# Editing an antibody Fv against a Longimicrobium PIN domain nuclease

The target was the PIN domain nuclease of a toxin-antitoxin system from Longimicrobium.

Target sequence: MNRVLLDTHTFLWLTLEDGRLSSAARAMIDAEDTRALVSIVSLWEIGIKSGIGKLDLPDDFDSFVAAELRKRAIAILDLELAHVYRVHALPLHHRDPFDRMLVAQSLAEGIPVVGRDRELDAYGVDRRW

Starting Fv, numbered sequentially along each chain: VH: EVQLQESGAELMKPGASVKISCKATGYSFLLPSIEWIKQRPGHSLEWIGEIDVFFESIYYNEKVKGKVTFTADASSNTAYMQLSSLTSEDSAVYYCARHDRSNIYWGQGTTLTVSS VL: DIELTQSPATLSVTPGDSVSLSCRASQSIGKDLHWYQQKSHESPRLLIKYSSELVSGIPSRFSGSGSGTDFTLSINSVETEDFGVYFCQQALGYPLTFGGGTKLDIK

The two are predicted to dock like this:
Amino acid sequence: MNRVLLDTHTFLWLTLEDGRLSSAARAMIDAEDTRALVSIVSLWEIGIKSGIGKLDLPDDFDSFVAAELRKRAIAILDLELAHVYRVHALPLHHRDPFDRMLVAQSLAEGIPVVGRDRELDAYGVDRRW
Amino acid sequence: EVQLQESGAELMKPGASVKISCKATGYSFLLPSIEWIKQRPGHSLEWIGEIDVFFESIYYNEKVKGKVTFTADASSNTAYMQLSSLTSEDSAVYYCARHDRSNIYWGQGTTLTVSS
Amino acid sequence: DIELTQSPATLSVTPGDSVSLSCRASQSIGKDLHWYQQKSHESPRLLIKYSSELVSGIPSRFSGSGSGTDFTLSINSVETEDFGVYFCQQALGYPLTFGGGTKLDIK
Repeated sequence: MNRVLLDTHTFLWLTLEDGRLSSAARAMIDAEDTRALVSIVSLWEIGIKSGIGKLDLPDDFDSFVAAELRKRAIAILDLELAHVYRVHALPLHHRDPFDRMLVAQSLAEGIPVVGRDRELDAYGVDRRW
Repeated sequence: EVQLQESGAELMKPGASVKISCKATGYSFLLPSIEWIKQRPGHSLEWIGEIDVFFESIYYNEKVKGKVTFTADASSNTAYMQLSSLTSEDSAVYYCARHDRSNIYWGQGTTLTVSS
Repeated sequence: DIELTQSPATLSVTPGDSVSLSCRASQSIGKDLHWYQQKSHESPRLLIKYSSELVSGIPSRFSGSGSGTDFTLSINSVETEDFGVYFCQQALGYPLTFGGGTKLDIK
């Protein structure tokens, strides 16, 4: 079973059926031998930004998340202390703390990231799009 | 269904600046992002760029860098495109577009005429 | 930039005819190609996403095919409401780009 970590863009584009999700990413996430993961940190970012009006969700936050994770069989990647240590050691290519933590989780767990943002390549993650 | 309402037609002189608005309304929840597209009479569509409030990112087509500035007000669901130093080449219909679920919704278009 | 070449530039047909419109990409774009219809004095309307996925509410006489560099929009039994201009758009890479359009005219 191949595990892939969805970045926040990919998770939102997938769950909101946004056309900016690439056809290759859609196919990879849907593959039978693939388990898609979303970081708890991405869910935290979505919760914060929807609560301050930067994102309107089609349902309340709890219901949206529970339904989409179940519907798509997406597992949550929990935050571990080792991830926190790894993020501290990252070079400063971004200021976005959410993206930096996703990178740290990917590197620490050896899990490729599905995401369009080529800026993540500077960290040496296995990014797929 | 989401609707995008653009500001009205503009008649401008060369060298001026103009700000076009695009307000999203309707009974749909959207990622707060807007794409802008230019169409000169008898020509194809030209993608200008995209502003995304959630991801705090802006992308400008290199061909328009320095000509346009995108801003947005997420609280009012309104995006803005400012065009500066207008020339006759800027005369066109300008569309905003927004992804919503499995579709892309377009504004009605704003006709900009730059004439001396 | 990824260039899209549409052919023919104009296609004149009688209602009831079946037609195919071509879009060719300057490099492989997988299935990241969308088709739009634009009628006179209207905004574009999305018909087909991801090369072949019919958008809800679009008549089933429209279909799309292709991957990589060569794509086709087909209209089976053209109706009078179908006349207008058809654009392809690639959505794989920034800047997003459109083809030059194919005008579908009544003969």

Nobody measured binding here; every structure and outcome came from prediction.

## The VH loops and the VL contact around target Ser23

For the first step, I'd call VH F29W neutral for predicted binding. In CDR-H1, VH Phe29 had packed on the target's Asp56, Leu57 and Pro58. Tryptophan instead made a backbone hydrogen bond with that aspartate, while VH Leu30 took over at Pro58. It looked like an even trade, and the starting design remained the template.

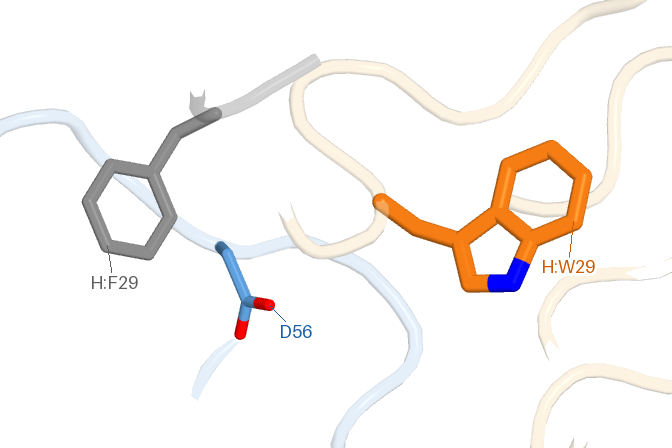
VH F29W near target Asp56, with the old binder laid onto the new pose, the old side chain gray, the new one orange and the target blue. Only one of the repeated predictions is pictured each time, with dashes for its possible hydrogen bonds; only those that persist from model to model count as bonds in the text.

With VH F54Q/F55S in CDR-H2, the modelled interaction was essentially unaffected. Both rings had lain against target Thr8 and Leu12, with VH Phe54 also reaching Glu45, Ile46, Lys49 and Leu55. Glutamine kept only Leu55, and serine found no steady partner. The Fv shifted, losing its polar links to target Arg20 and Lys54, while VH Arg101 picked up target Thr15 and Glu68. The new pose may have compensated, but the pair was not kept.

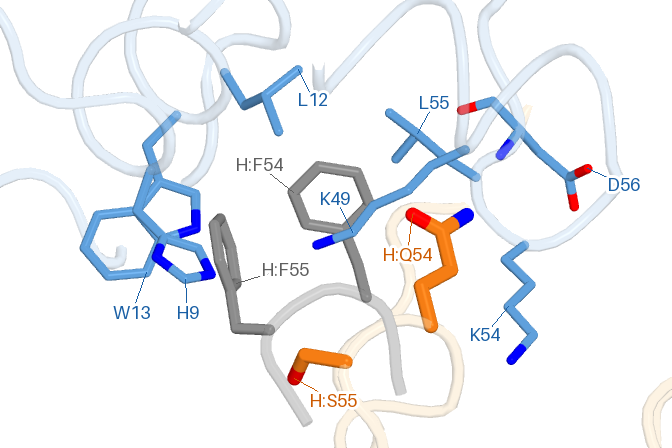
VH F54Q/F55S among target His9, Leu12, Lys49 and Leu55.

Engineering in VH D52G with VL Y50S was predicted to make a far looser partner. VH Asp52 had only grazed target Arg20, whereas VL Tyr50 in CDR-L2 had hydrogen-bonded to the backbone of target Gly19 and Leu21 and leaned on Ser23 and Arg26. The variant could not be placed reliably and was dropped. I suspected the lost tyrosine, though the edits were not separated.

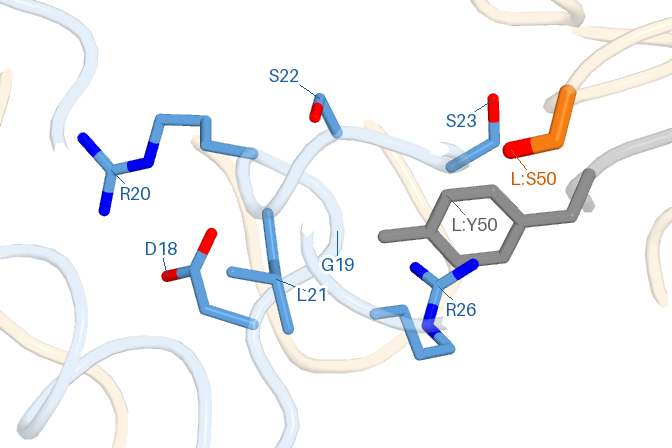
VL Y50S beside target Gly19, Leu21, Ser23 and Arg26.

I'd call VL D32Q a heavy loser for computed binding. In CDR-L1, VL Asp32 had packed on target Ser22 and Ser23, hydrogen-bonding to both the backbone and side chain of the helical Ser23. Glutamine left no trustworthy pose, suggesting that this spot needed aspartate's short reach, its charge or both.

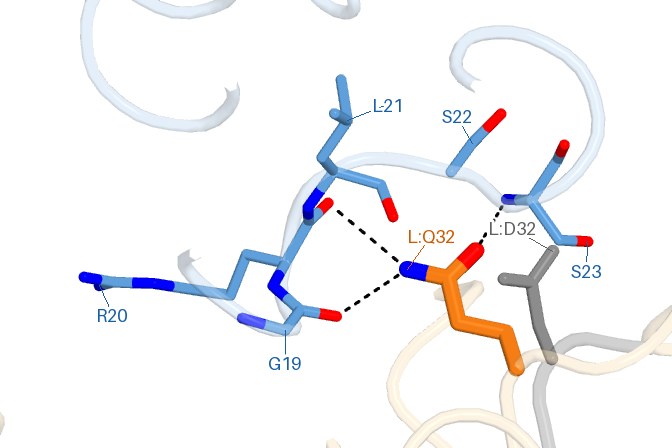
VL D32Q next to target Ser22 and Ser23.

## CDR-H1 and the target's Asp56 loop

The predicted interaction benefited from VH L30G. The leucine had merely brushed target Leu55 and Asp56, whereas glycine made a backbone-to-backbone hydrogen bond with Asp56. Glycine allows backbone angles that other residues disfavor, which probably helped the two loops meet. This variant became the template.

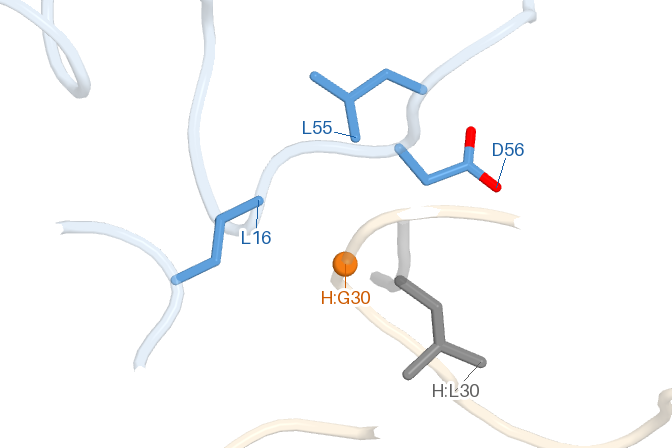
VH L30G near target Leu16, Leu55 and Asp56.

Given VH S28L, the target was expected to find a practically unchanged partner. Serine and leucine alike scarcely reached target Asp56, so the added hydrophobic bulk apparently had nothing to settle against. The template stood.

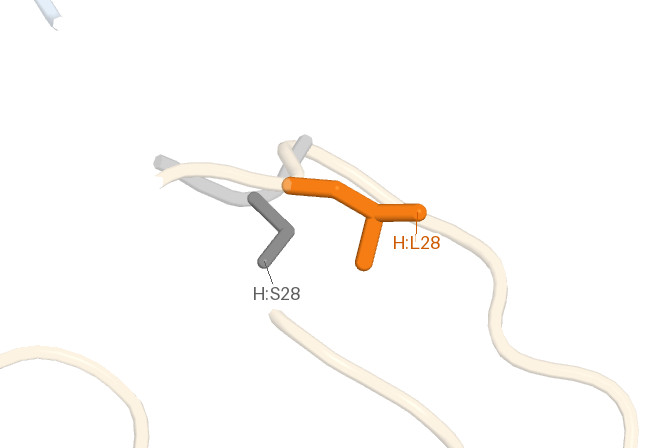
VH S28L, with no target residue close enough to be drawn.

I'd rate VH F29I neutral for modelled binding, and it was not retained. Isoleucine held target Pro58 but gave up the phenylalanine's contact with Leu57. Elsewhere, the salt bridge from VH Asp52 to target Arg20 disappeared, as did the packing of VH His99 on target Gly19. Position 29 seemed tolerant of different bulky hydrophobic residues.

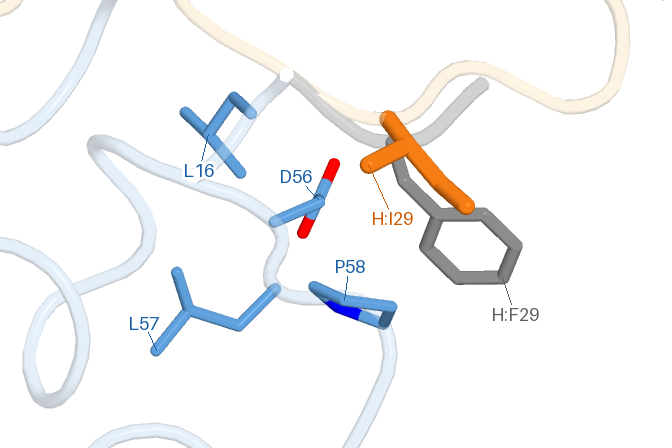
VH F29I against target Leu16, Asp56, Leu57 and Pro58.

## The VL contact and CDR-H2

The computed interaction suffered with VL Y50W, so tyrosine stayed. Tryptophan still covered target Gly19, Ser23 and Arg26 and bonded to the Leu21 backbone, but lost the hydrogen bond to Gly19 and the packing on Leu21. Tyrosine's hydroxyl and narrower ring probably suited this loop better.

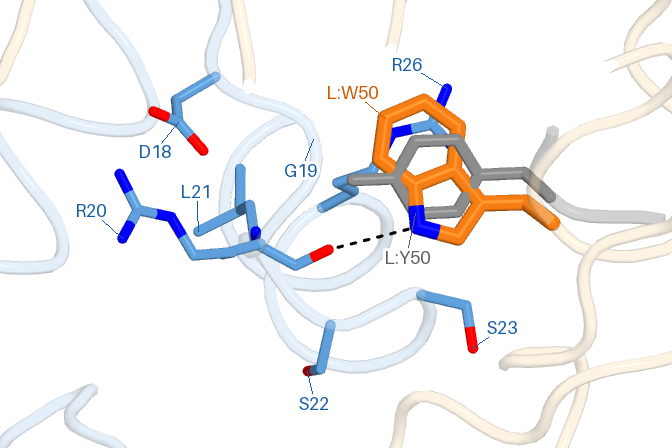
VL Y50W along target Gly19, Leu21, Ser23 and Arg26.

With VH F54L and VL D32V built in, the Fv was predicted to be a much looser partner. VH Phe54 had nestled among target Leu12, Ile46, Lys49 and Leu55, and VL Asp32 had gripped Ser23. No dependable pose emerged, and the pair was discarded. Valine cannot make aspartate's side-chain hydrogen bonds, so after D32Q I suspected the VL edit, without being able to clear the leucine.

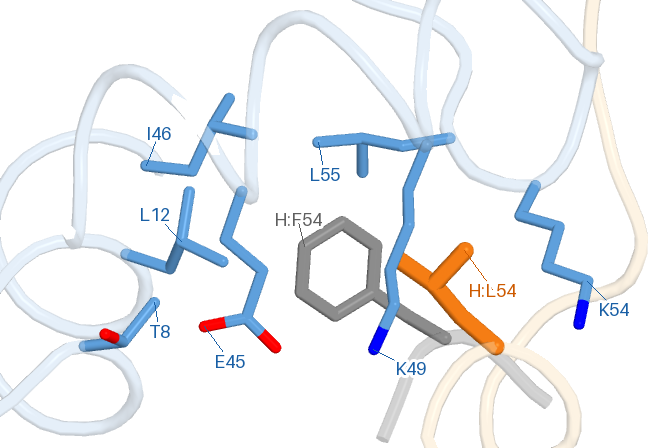
VH F54L among target Leu12, Ile46, Lys49 and Leu55, with the variant laid onto the earlier design's pose.

I'd call VH F55K a winner for predicted binding. Phenylalanine had packed on target Thr8, His9 and Leu12. Lysine kept His9 and formed salt bridges with target Glu45, Asp96 and Asp99, an acidic cluster that apparently outweighed repulsion from nearby target Lys49. VH Asp52 also exchanged its salt bridge with target Arg20 for a hydrogen bond to His9. The edit joined L30G in the template.

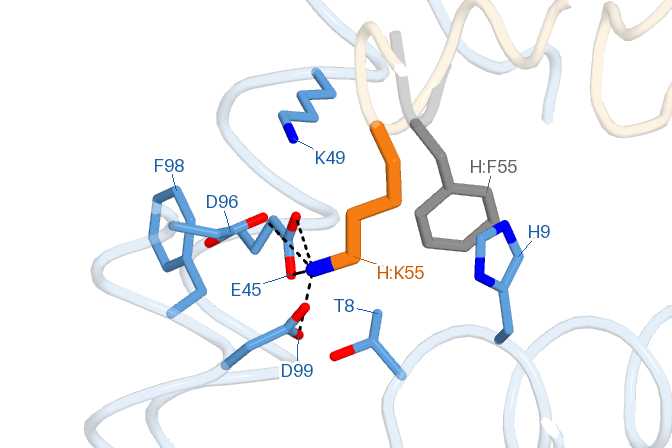
VH F55K with target His9, Glu45, Lys49, Asp96 and Asp99.

The modelled interaction was little affected by VH S57K. Serine had no consistent partner, while lysine reached target Asp117 and Glu119. Exposed salt bridges often barely repay the cost of shedding water and ordering a long side chain, which may have been the case here. The edit was left out.

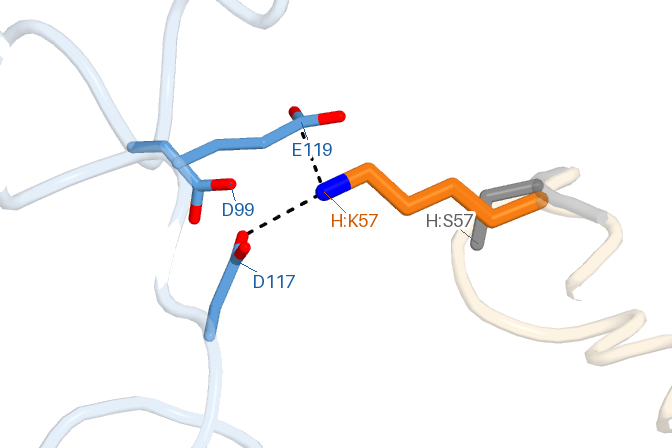
VH S57K near target Asp99, Asp117 and Glu119.

## CDR-H2 and CDR-L3

Combining VH E56D with VL Y94R gave a predicted tighter partner, and both entered the template. The shorter VH Asp56 kept the salt bridge to target Lys54 but no longer packed on it. In CDR-L3, VL Tyr94 had packed on and hydrogen-bonded to target Arg116, whereas arginine set like charges side by side. VL Leu92 did gain a backbone hydrogen bond to target Trp129. Still, the contacts explained the gain poorly, and neither edit could be credited alone.

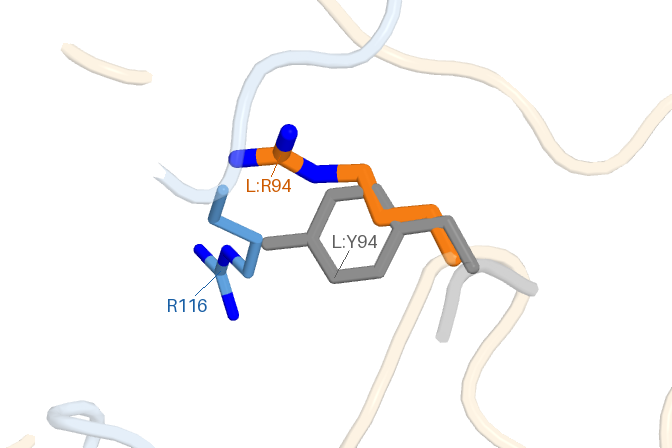
VL Y94R beside target Arg116.

I'd call VH K55H a major loser for expected binding. Histidine still packed on target His9 and hydrogen-bonded to His9, Glu45 and Asp96, but the lysine's salt bridges were gone. VH Phe29 also lost touch with target Leu16 and Asp56. A shorter, mostly neutral side chain seemed a poor substitute in this acidic cluster, and lysine stayed.

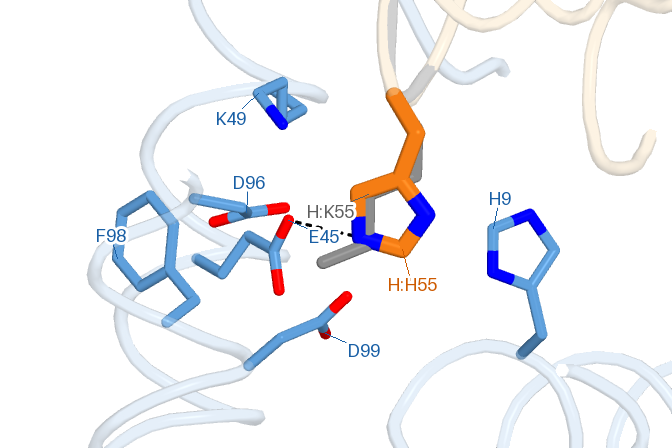
VH K55H facing target His9, Glu45, Asp96 and Asp99.

## Around target Lys54, Ser23 and Arg20

The predicted interaction came through VH V53Y about the same. Valine had packed on target Lys54, which tyrosine hardly met. VH Leu31 gained packing on target Trp13 and a backbone hydrogen bond to Arg20, while VH Glu50 lost its salt bridge to that arginine. These changes may have cancelled, and the template kept valine.

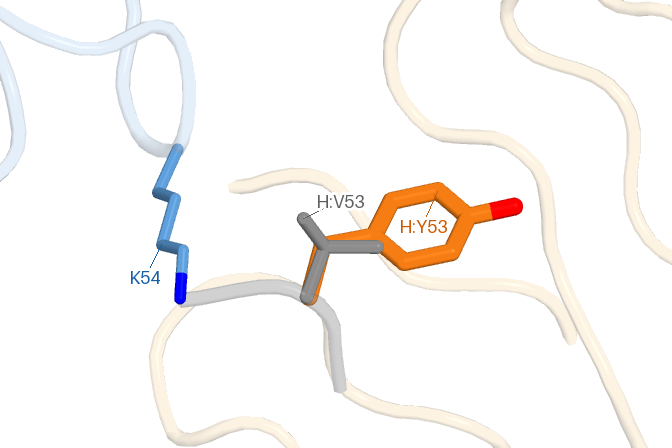
VH V53Y next to target Lys54.

Fitted with VH V53L and VL K31D, the Fv was computed to be a largely unchanged partner, and neither edit was adopted. Leucine, like tyrosine, only skimmed target Lys54, and the VH Glu50 salt bridge again disappeared. VL residue 31 bonded to target Ser23 through its backbone both before and after, which probably explained why the charge reversal was tolerated.

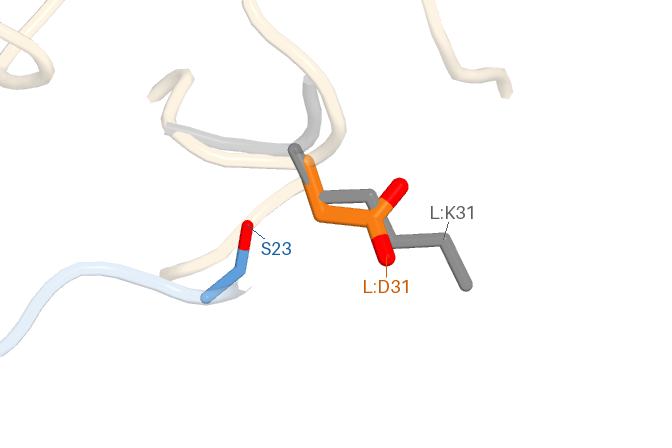
VL K31D beside target Ser23.

I'd judge VH S33P a severe loser for modelled binding, and it was rejected. Serine had hydrogen-bonded to target Arg20, whereas proline could only pack on it. VH Phe29 also came off target Asp56, and VH Pro32 off target Lys54. The serine's bond had been dispensable in the shifted F54Q/F55S pose, so I suspected that a second consecutive proline also distorted CDR-H1.

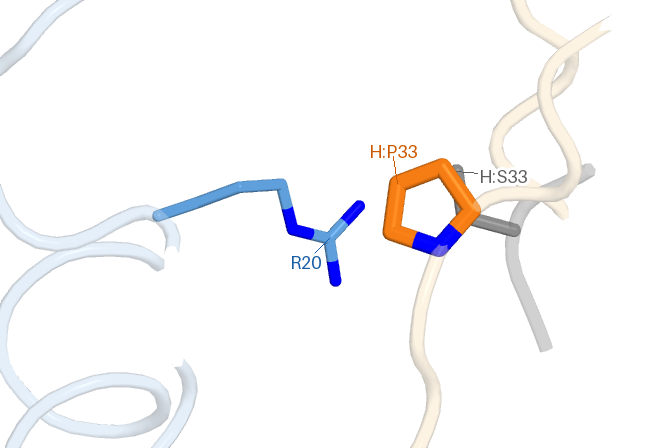
VH S33P against target Arg20.

## The resulting Fv

The best design carried VH L30G/F55K/E56D and VL Y94R. It was predicted to bind far better than the starting Fv, with a confidently modelled interface.

Final sequence: VH: EVQLQESGAELMKPGASVKISCKATGYSFGLPSIEWIKQRPGHSLEWIGEIDVFKDSIYYNEKVKGKVTFTADASSNTAYMQLSSLTSEDSAVYYCARHDRSNIYWGQGTTLTVSS VL: DIELTQSPATLSVTPGDSVSLSCRASQSIGKDLHWYQQKSHESPRLLIKYSSELVSGIPSRFSGSGSGTDFTLSINSVETEDFGVYFCQQALGRPLTFGGGTKLDIK

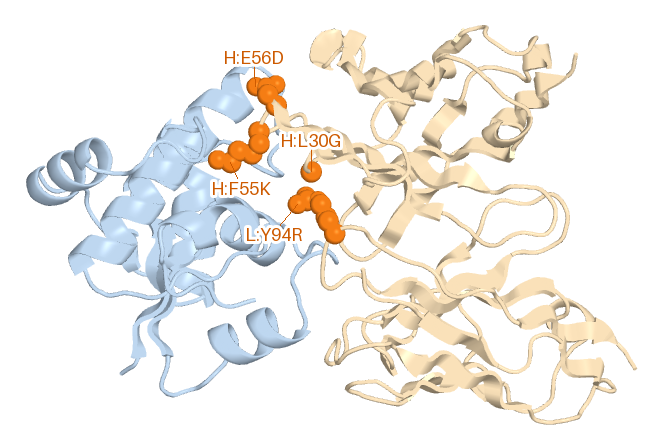
The whole final complex, with the target pale blue, the binder pale orange and the side chains that differ from the start as orange spheres.

## What this target wanted

In VH, the predictions favored a long, positive side chain at 55, with lysine reaching target Glu45, Asp96 and Asp99. They favored glycine at 30, where the backbone paired with target Asp56, and serine at 33, facing target Arg20. VH Phe29, Leu31 and Phe54 supplied hydrophobic packing, although 29 accepted other bulky residues and 54 accepted glutamine in a double edit that moved the pose. An acid at VH 56 paired with target Lys54, but aspartate there was favored only in combination with VL Arg94.

In VL, the predictions favored keeping Asp32 for its hydrogen bonds to target Ser23 and Tyr50 for the backbone of target Gly19 and Leu21. VL Glu53, never edited, held a salt bridge to target Arg26.

Extra bulk at VH 28 or 53 and an added lysine at VH 57 brought no predicted gain. The changes to avoid were histidine at VH 55, proline at VH 33, and replacing VL Asp32 or Tyr50, since every variant that altered either of those VL residues was predicted to bind less well.